# Side-chain swaps in a minibinder against a HicA toxin

The surface this binder covers runs from a set of β-strands, across a loop, to an adjoining helix, and it mixes positively charged side chains with aromatic and aliphatic ones. It belongs to a type II toxin-antitoxin system HicA family toxin from Bacteria candidate phyla. The binder is a helical miniprotein of 74 residues.

Target sequence: MPKLQPLPWKRFEKFLLAVGCMLKRQSGSHRVYWKKGMQRPIILQAKGNVPVFIMLNNLRTLGIDRDDFLQKIKKIQ

Starting binder: EEEEEEDEYYALARSPEARKFRRILRRIRRRLRRSGADEEEWDEAMMKVYEEIYKEYGDDAIYVFDAILYVVER

A model of the two together, with the target as the first chain:
């Protein structure tokens, strides 16, 4: 199985936007995203890489499986 | 599954140190679900808790918040 790697935050942000999340607001270095039907925000630090466990928890919140994520992220720079 | 390096944040989320945040988040989630809260209400309530976590954990707050939510979401 391919392992997930931490991703640059901008690349993960592009994925969030591609699957229907919207940037709700910024506060300092933090960006808050929502998608209709979510019961928690997705928060990214606008710096460095997003850790794997953060990405996995966000995928669970979004209802997106790991393989679908891996396919979509290949097309995002 | 490949989550080994994240175990420290999950352990913290289950620890006595995070109990106050687990209790608050469970209560808020229950209240907002019962009231049929909209996105604005969810955002306001959740971000207030995040700010309290940020005061305690600083730059780790995103990781701590995310792990605690995972634990309370069951």
């Amino acid at each position: 199985m391919p392992k997930l790697q931490p991703l640059p935050w901008k690349r993960f942000e592009k994925f969030l936007l591609a699957v229907g999340c919207m940037l709700k607001r910024q506060s300092g270095s933090h960006r808050v995203y929502w998608k209709k039907g979510m019961q928690r925000p997705i928060i990214l630090q606008a710096k460095g890489n997003v850790p794997v466990f953060i990405m996995l928890n966000n995928l669970r919140t979004l209802g997106i499986d790991r393989d679908d994520f891996l396919q979509k992220i290949k097309k995002i720079q | 599954e490949e989550e080994e390096e994240e175990d420290e944040y999950y352990a913290l989320a289950r620890s006595p140190e995070a109990r106050k945040f687990r209790r608050i988040l469970r209560r808020i989630r229950r209240r907002l679900r019962r009231s049929g809260a909209d996105e604005e209400e969810w955002d306001e309530a959740m971000m207030k808790v995040y700010e309290e976590i940020y005061k305690e954990y600083g730059d780790d707050a995103i990781y701590v918040f995310d792990a605690i939510l995972y634990v309370v979401e069951r």

At the start, the binder's third helix lies across target Lys24, Arg25, His30, Val32, Trp34, Pro41 and Ile43. Its fourth helix continues toward target Arg40, Phe53, Ile54 and Asn57, and its first helix also meets Phe53.

Every structure and every change in binding described here is computed, not measured. Each candidate carries one swap and is compared with the reference, the best design up to that point.

## Y50I

What impact does Y50I have on predicted binding strength?

Result: Predicted strength drops sharply. In the third helix, binder Tyr50 hydrogen-bonds to target His30 and rests against target Ile43. Isoleucine keeps the nonpolar contact but has no hydroxyl for the bond, and the helix also loses salt bridges to target Lys24 and Arg25. Tyrosine's reach and polar tip probably help seat this helix, and it stays.

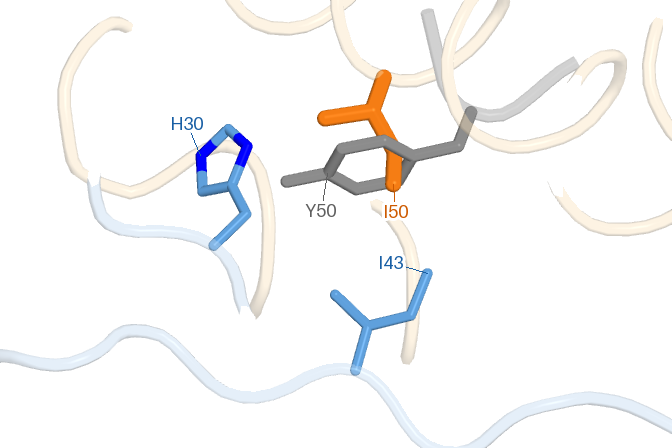
Y50I beside target His30 and Ile43, with the old side chain in gray, the new one in orange and target residues in blue. Here and below, any dashes link polar atoms that lie close in one sampled model; the description keeps to bonds found in a majority of the models.

## M47L

In short, what is the expected effect of M47L on binding?

Result: It is expected to diminish binding greatly. Binder Met47 lies among target Val32, Pro41 and Ile43. With leucine, the binder cannot be placed reliably, so there are no new contacts to compare. Both residues are hydrophobic, which suggests that this patch suits methionine's slender, flexible shape better than a branched one. The swap is dropped.

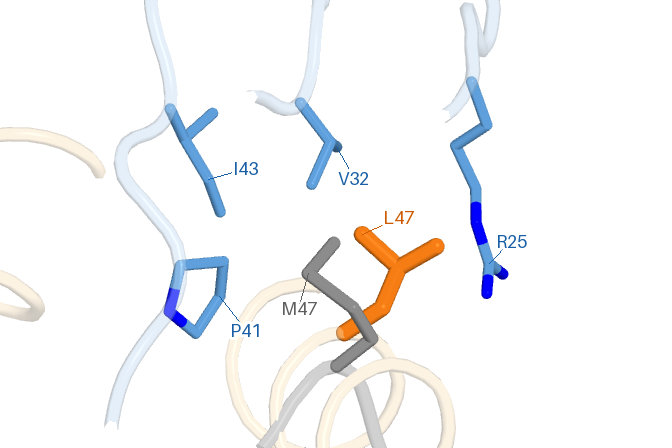
M47L with target Arg25, Val32, Pro41 and Ile43.

## D43I

Is the D43I candidate predicted to bind more strongly or more weakly than the reference?

Result: More strongly. Binder Asp43 forms a salt bridge with target Arg25 and a hydrogen bond with Trp34. Isoleucine gives up both and instead nestles against target Lys24, Val32, Trp34 and Pro41, while binder Glu40 and Glu44 pair with Arg25. The likely gain comes from covering a nonpolar patch while neighbors take over the charge pairing. This candidate becomes the reference.

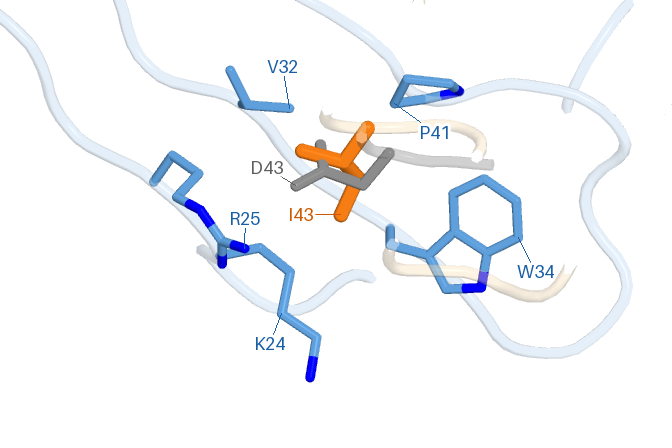
D43I with target Lys24, Arg25, Val32, Trp34 and Pro41.

## E39N

Does predicted binding rise after E39N?

Result: No, it falls. Binder Glu39, early in the third helix, forms a salt bridge with target Lys24 and leans on Trp34. Asparagine stays against Trp34 and adds a hydrogen bond to it, but cannot form the salt bridge. Binder Glu40 picks up Lys24, yet that apparently does not replace a negative charge at 39. Glu39 is kept.

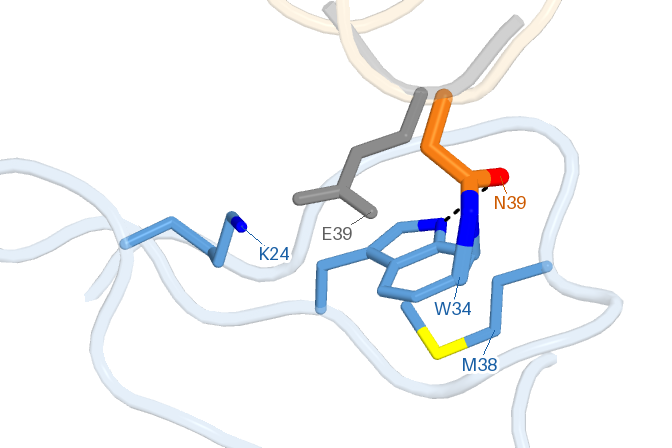
E39N with target Lys24, Trp34 and Met38.

## E40V

What binding outcome is expected for E40V relative to the reference?

Result: Likely impaired. Binder Glu40 pairs with target Arg25, whereas valine makes no lasting contact with the target. The swap seems to give up a useful charge pair with no nonpolar contact in return, and valine is also a poorer helix former. The reference stands.

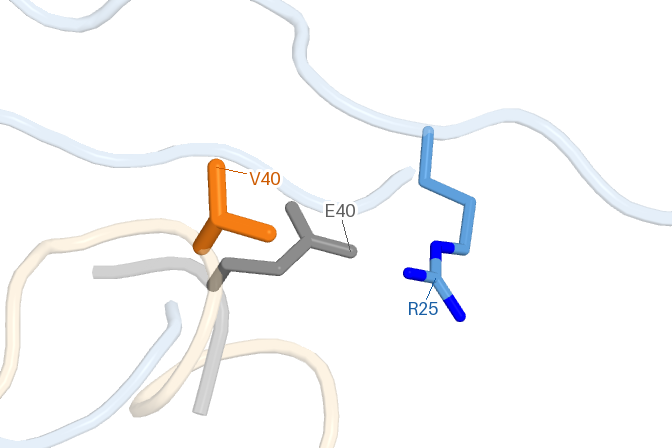
E40V with target Arg25.

## M46F

How does M46F affect predicted binding strength?

Result: Predicted strength increases. Binder Met46 faces the target's loop and contacts Pro41. Phenylalanine covers both Pro41 and target Arg40, and binder Asp66 regains a salt bridge with that arginine. A broad, flat ring plausibly fits well against a proline and the long stem of an arginine. The new reference carries D43I+M46F.

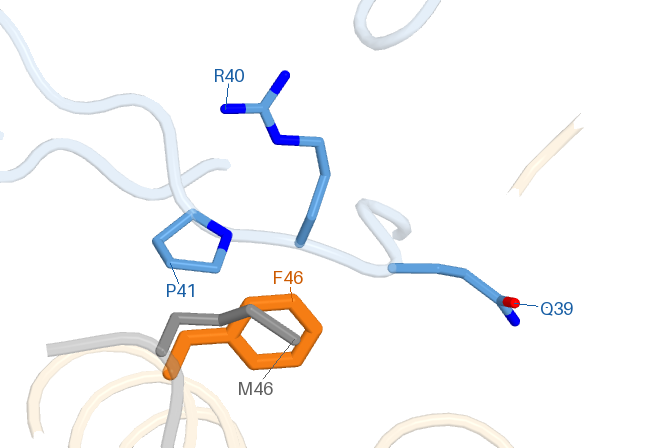
M46F with target Gln39, Arg40 and Pro41.

## F65I

Briefly, what is F65I expected to do to binding?

Result: It is expected to weaken binding substantially. From the fourth helix, binder Phe65 presses against target Ile43, which the shorter isoleucine only grazes. Binder Met47 also loses its contact with that residue, and binder Tyr50 loses its bond to target His30. The ring appears to support the whole cluster around target Ile43, and it is retained.

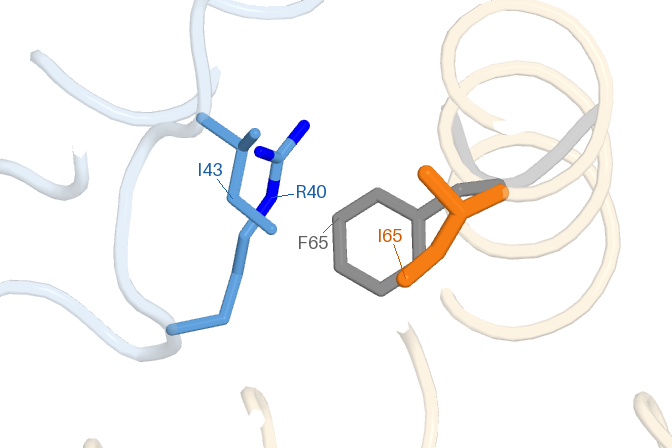
F65I with target Arg40 and Ile43.

## E2Q

Is the E2Q candidate a stronger or weaker predicted binder than the reference?

Result: Neither, it is about on par. Binder Glu2 sits at the beginning of the first helix, where neither it nor glutamine holds a consistent contact with the target. Removing the charge seems to matter little in this pose, and the swap is not adopted.

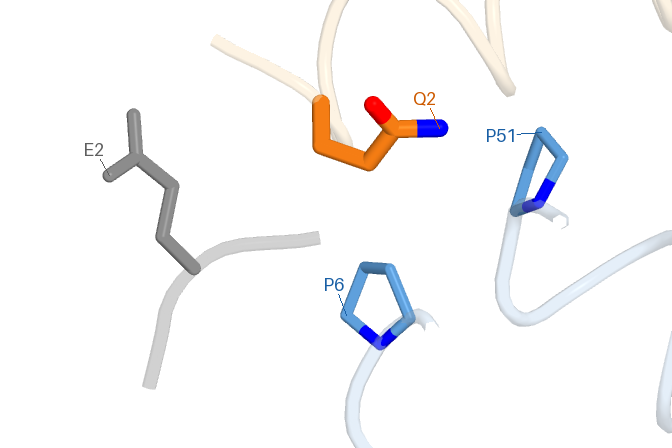
E2Q with target Pro6 and Pro51, the old binder laid onto the new pose.

## R19A

Is binding predicted to rise after R19A?

Result: No, it stays flat. Binder Arg19 lies in the second helix, away from the target, and alanine makes no contact either. With nothing gained or lost at the interface, the reference is unchanged.

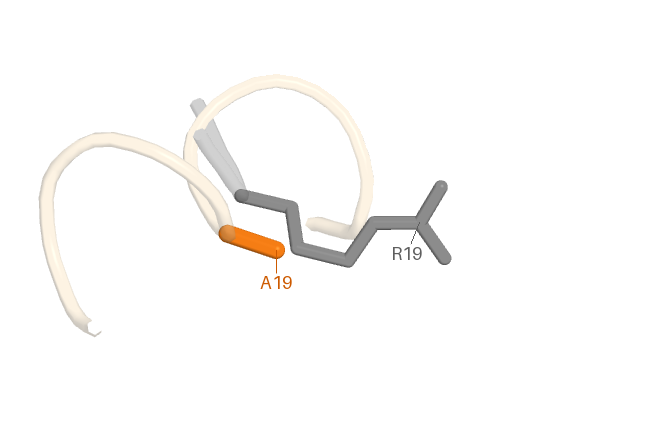
R19A, with no target residue close enough to be drawn.

## F46R

How is F46R expected to fare against the reference?

Result: Binding is likely to be severely impaired. Binder Phe46 covers target Arg40 and Pro41, and with arginine in its place the model finds no dependable bound arrangement. A positive charge next to Arg40, together with the loss of the ring, is a plausible cause. Phe46 stays.

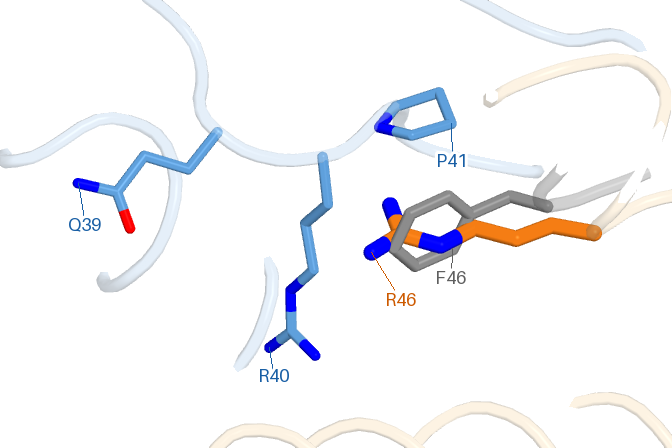
F46R with target Gln39, Arg40 and Pro41.

## F46L

What does F46L do to predicted binding strength?

Result: Predicted strength decreases steeply. Leucine at binder position 46 still meets target Pro41 but no longer covers Arg40, and binder Asp66 loses a backbone hydrogen bond with target Asn57. Methionine also reached only Pro41 and ranked below phenylalanine. Hydrophobic character alone therefore seems insufficient, and the aromatic ring is kept.

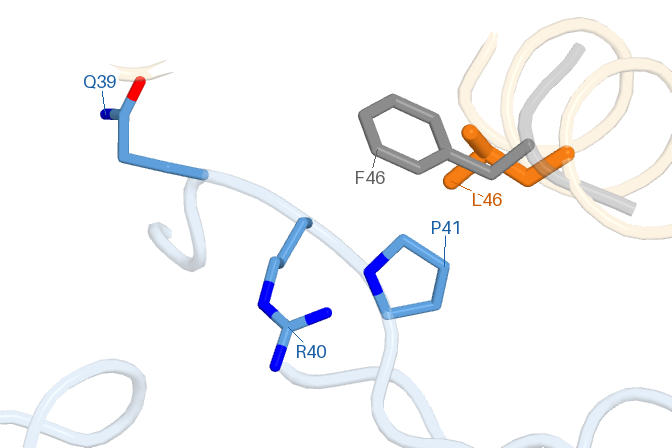
F46L with target Gln39, Arg40 and Pro41.

## Y54F

What effect should Y54F have on binding?

Result: It is expected to have little or no effect. Binder Tyr54, late in the third helix, rests against target His30, and phenylalanine brushes it more lightly. Tyr54 makes no hydrogen bond to the target, which may be why its hydroxyl is dispensable. With no gain, the reference keeps tyrosine.

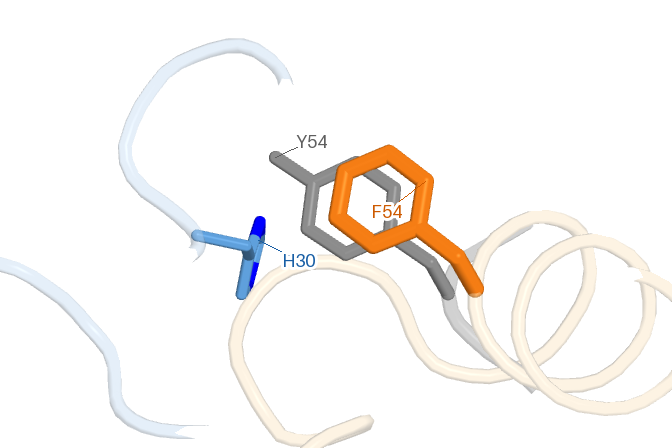
Y54F with target His30.

## I43A

Does the prediction make the I43A candidate stronger or weaker than the reference?

Result: Weaker. In the current reference, binder Ile43 sits against target Lys24, Arg25 and Trp34. Alanine only skims this patch, and farther along the helix binder Tyr50 and Tyr54 lose their bond and contact with target His30. The benefit of D43I thus seems to depend on nonpolar bulk, beyond simply removing the aspartate. Isoleucine remains.

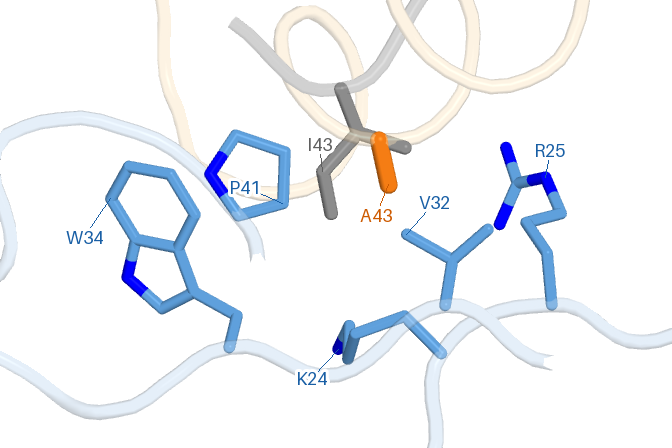
I43A with target Lys24, Arg25, Val32, Trp34 and Pro41.

## Y9F

Does computed binding go up after Y9F?

Result: No, it holds about level. Binder Tyr9, in the first helix, lies against target Phe53, and phenylalanine does the same. The ring evidently supplies this contact without help from the hydroxyl. The swap is not carried forward.

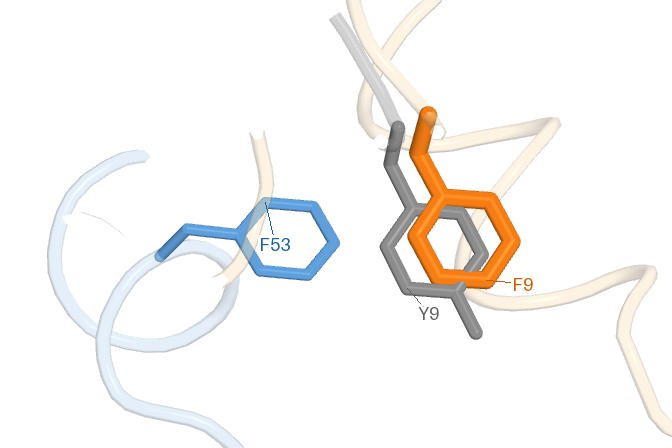
Y9F with target Phe53.

## A67W

Relative to the reference, what is the expected outcome of A67W?

Result: Likely comparable. Binder Ala67, in the fourth helix, makes only glancing contact with target Phe53 and Asn57. Tryptophan settles against Phe53, but binder Tyr9 and Tyr10 lose their contacts with it. One aromatic partner appears to displace others for no net benefit, so alanine stays.

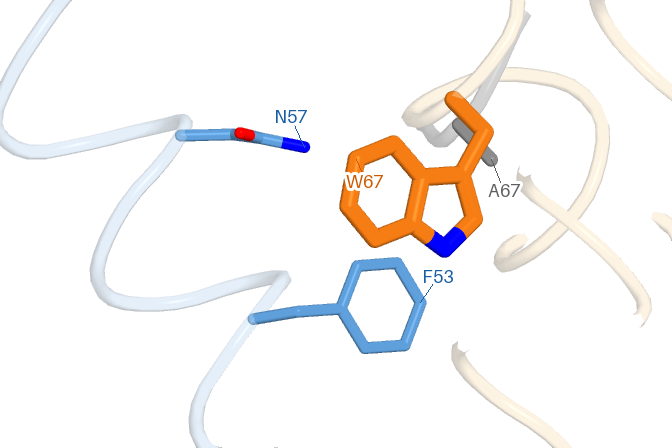
A67W with target Phe53 and Asn57.

## I43K

What is the impact of I43K on modelled binding strength?

Result: Modelled strength falls sharply. Binder Ile43 contacts target Lys24, Arg25 and Trp34, whereas the lysine candidate yields no trustworthy docking position. Lysine would bring a positive charge up to two basic residues and onto a patch that seems to prefer a nonpolar partner. The swap is discarded.

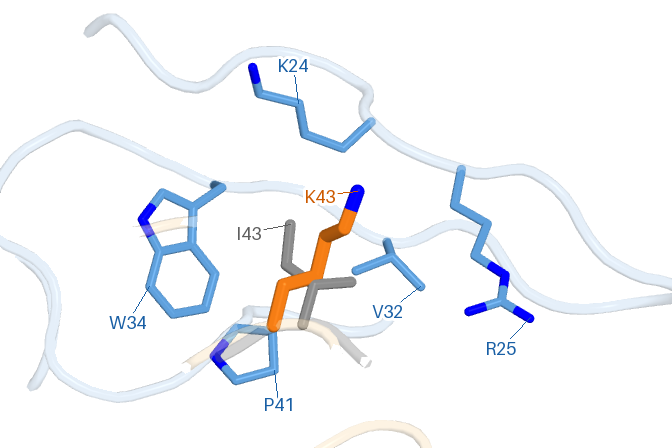
I43K with target Lys24, Arg25, Val32, Trp34 and Pro41.

## Y63N

What, in brief, is the expected effect of Y63N on binding?

Result: It is expected to enhance binding. Binder Tyr63, in the fourth helix, contacts target Pro51, Phe53 and Ile54, while asparagine only just reaches Pro51 and Ile54. That loss does not explain the gain, but the first helix changes too. Binder Glu2 forms a salt bridge with target Arg66, and binder Glu5 lies against target Phe53 and hydrogen-bonds to its backbone, although binder Tyr10 loses contact with Phe53. The smaller side chain may leave room for this helix to settle differently. The candidate becomes the reference.

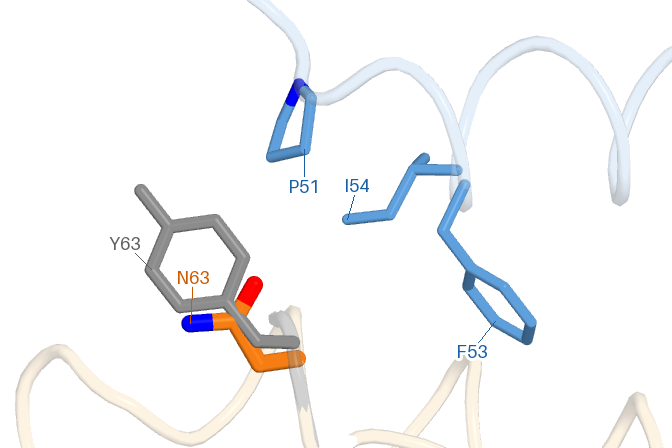
Y63N with target Pro51, Phe53 and Ile54.

## The final design

The best design carries D43I+M46F+Y63N. It is predicted to bind far better than the starting binder, and its interface is modelled with confidence.

Final sequence: EEEEEEDEYYALARSPEARKFRRILRRIRRRLRRSGADEEEWIEAFMKVYEEIYKEYGDDAINVFDAILYVVER

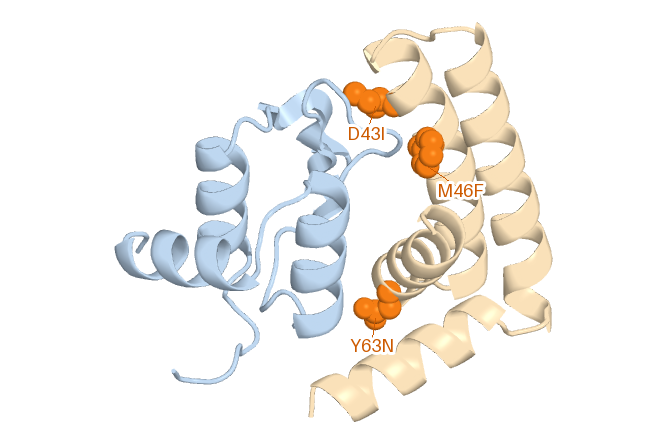
The final complex, with the target in pale blue, the binder in pale orange and the side chains that differ from the start as orange spheres.

## What this target wants from a binder

The predictions favor a closely fitted, largely nonpolar center on the third and fourth helices. Binder position 43 does best with isoleucine against target Trp34, Lys24 and Arg25, and position 46 with phenylalanine over target Arg40 and Pro41. Around target Ile43, the preferred binder residues are a flexible methionine at 47, a phenylalanine at 65 and a tyrosine at 50 that also bonds to target His30.

At the rim, the predictions favor acidic residues facing the target's basic ones. Binder Glu39 pairs with target Lys24, and Glu40 is preferred to valine, although Glu44 is the one holding target Arg25 in the final model. Binder Asp66 and Glu73 pair with target Arg40, but neither is tested by a swap.

Near target Phe53, more bulk brings no predicted benefit: asparagine outperforms tyrosine at binder position 63, and tryptophan at 67 adds nothing overall. Binder positions 9, 19 and 54 tolerate the swaps tried. So does position 2, though that test precedes its salt bridge with target Arg66.

The changes to avoid, by these predictions, are a positive charge at binder position 43 or 46, too small a side chain at 43, loss of the acid at 39 or 40, and branched aliphatic replacements at 46, 47, 50 or 65.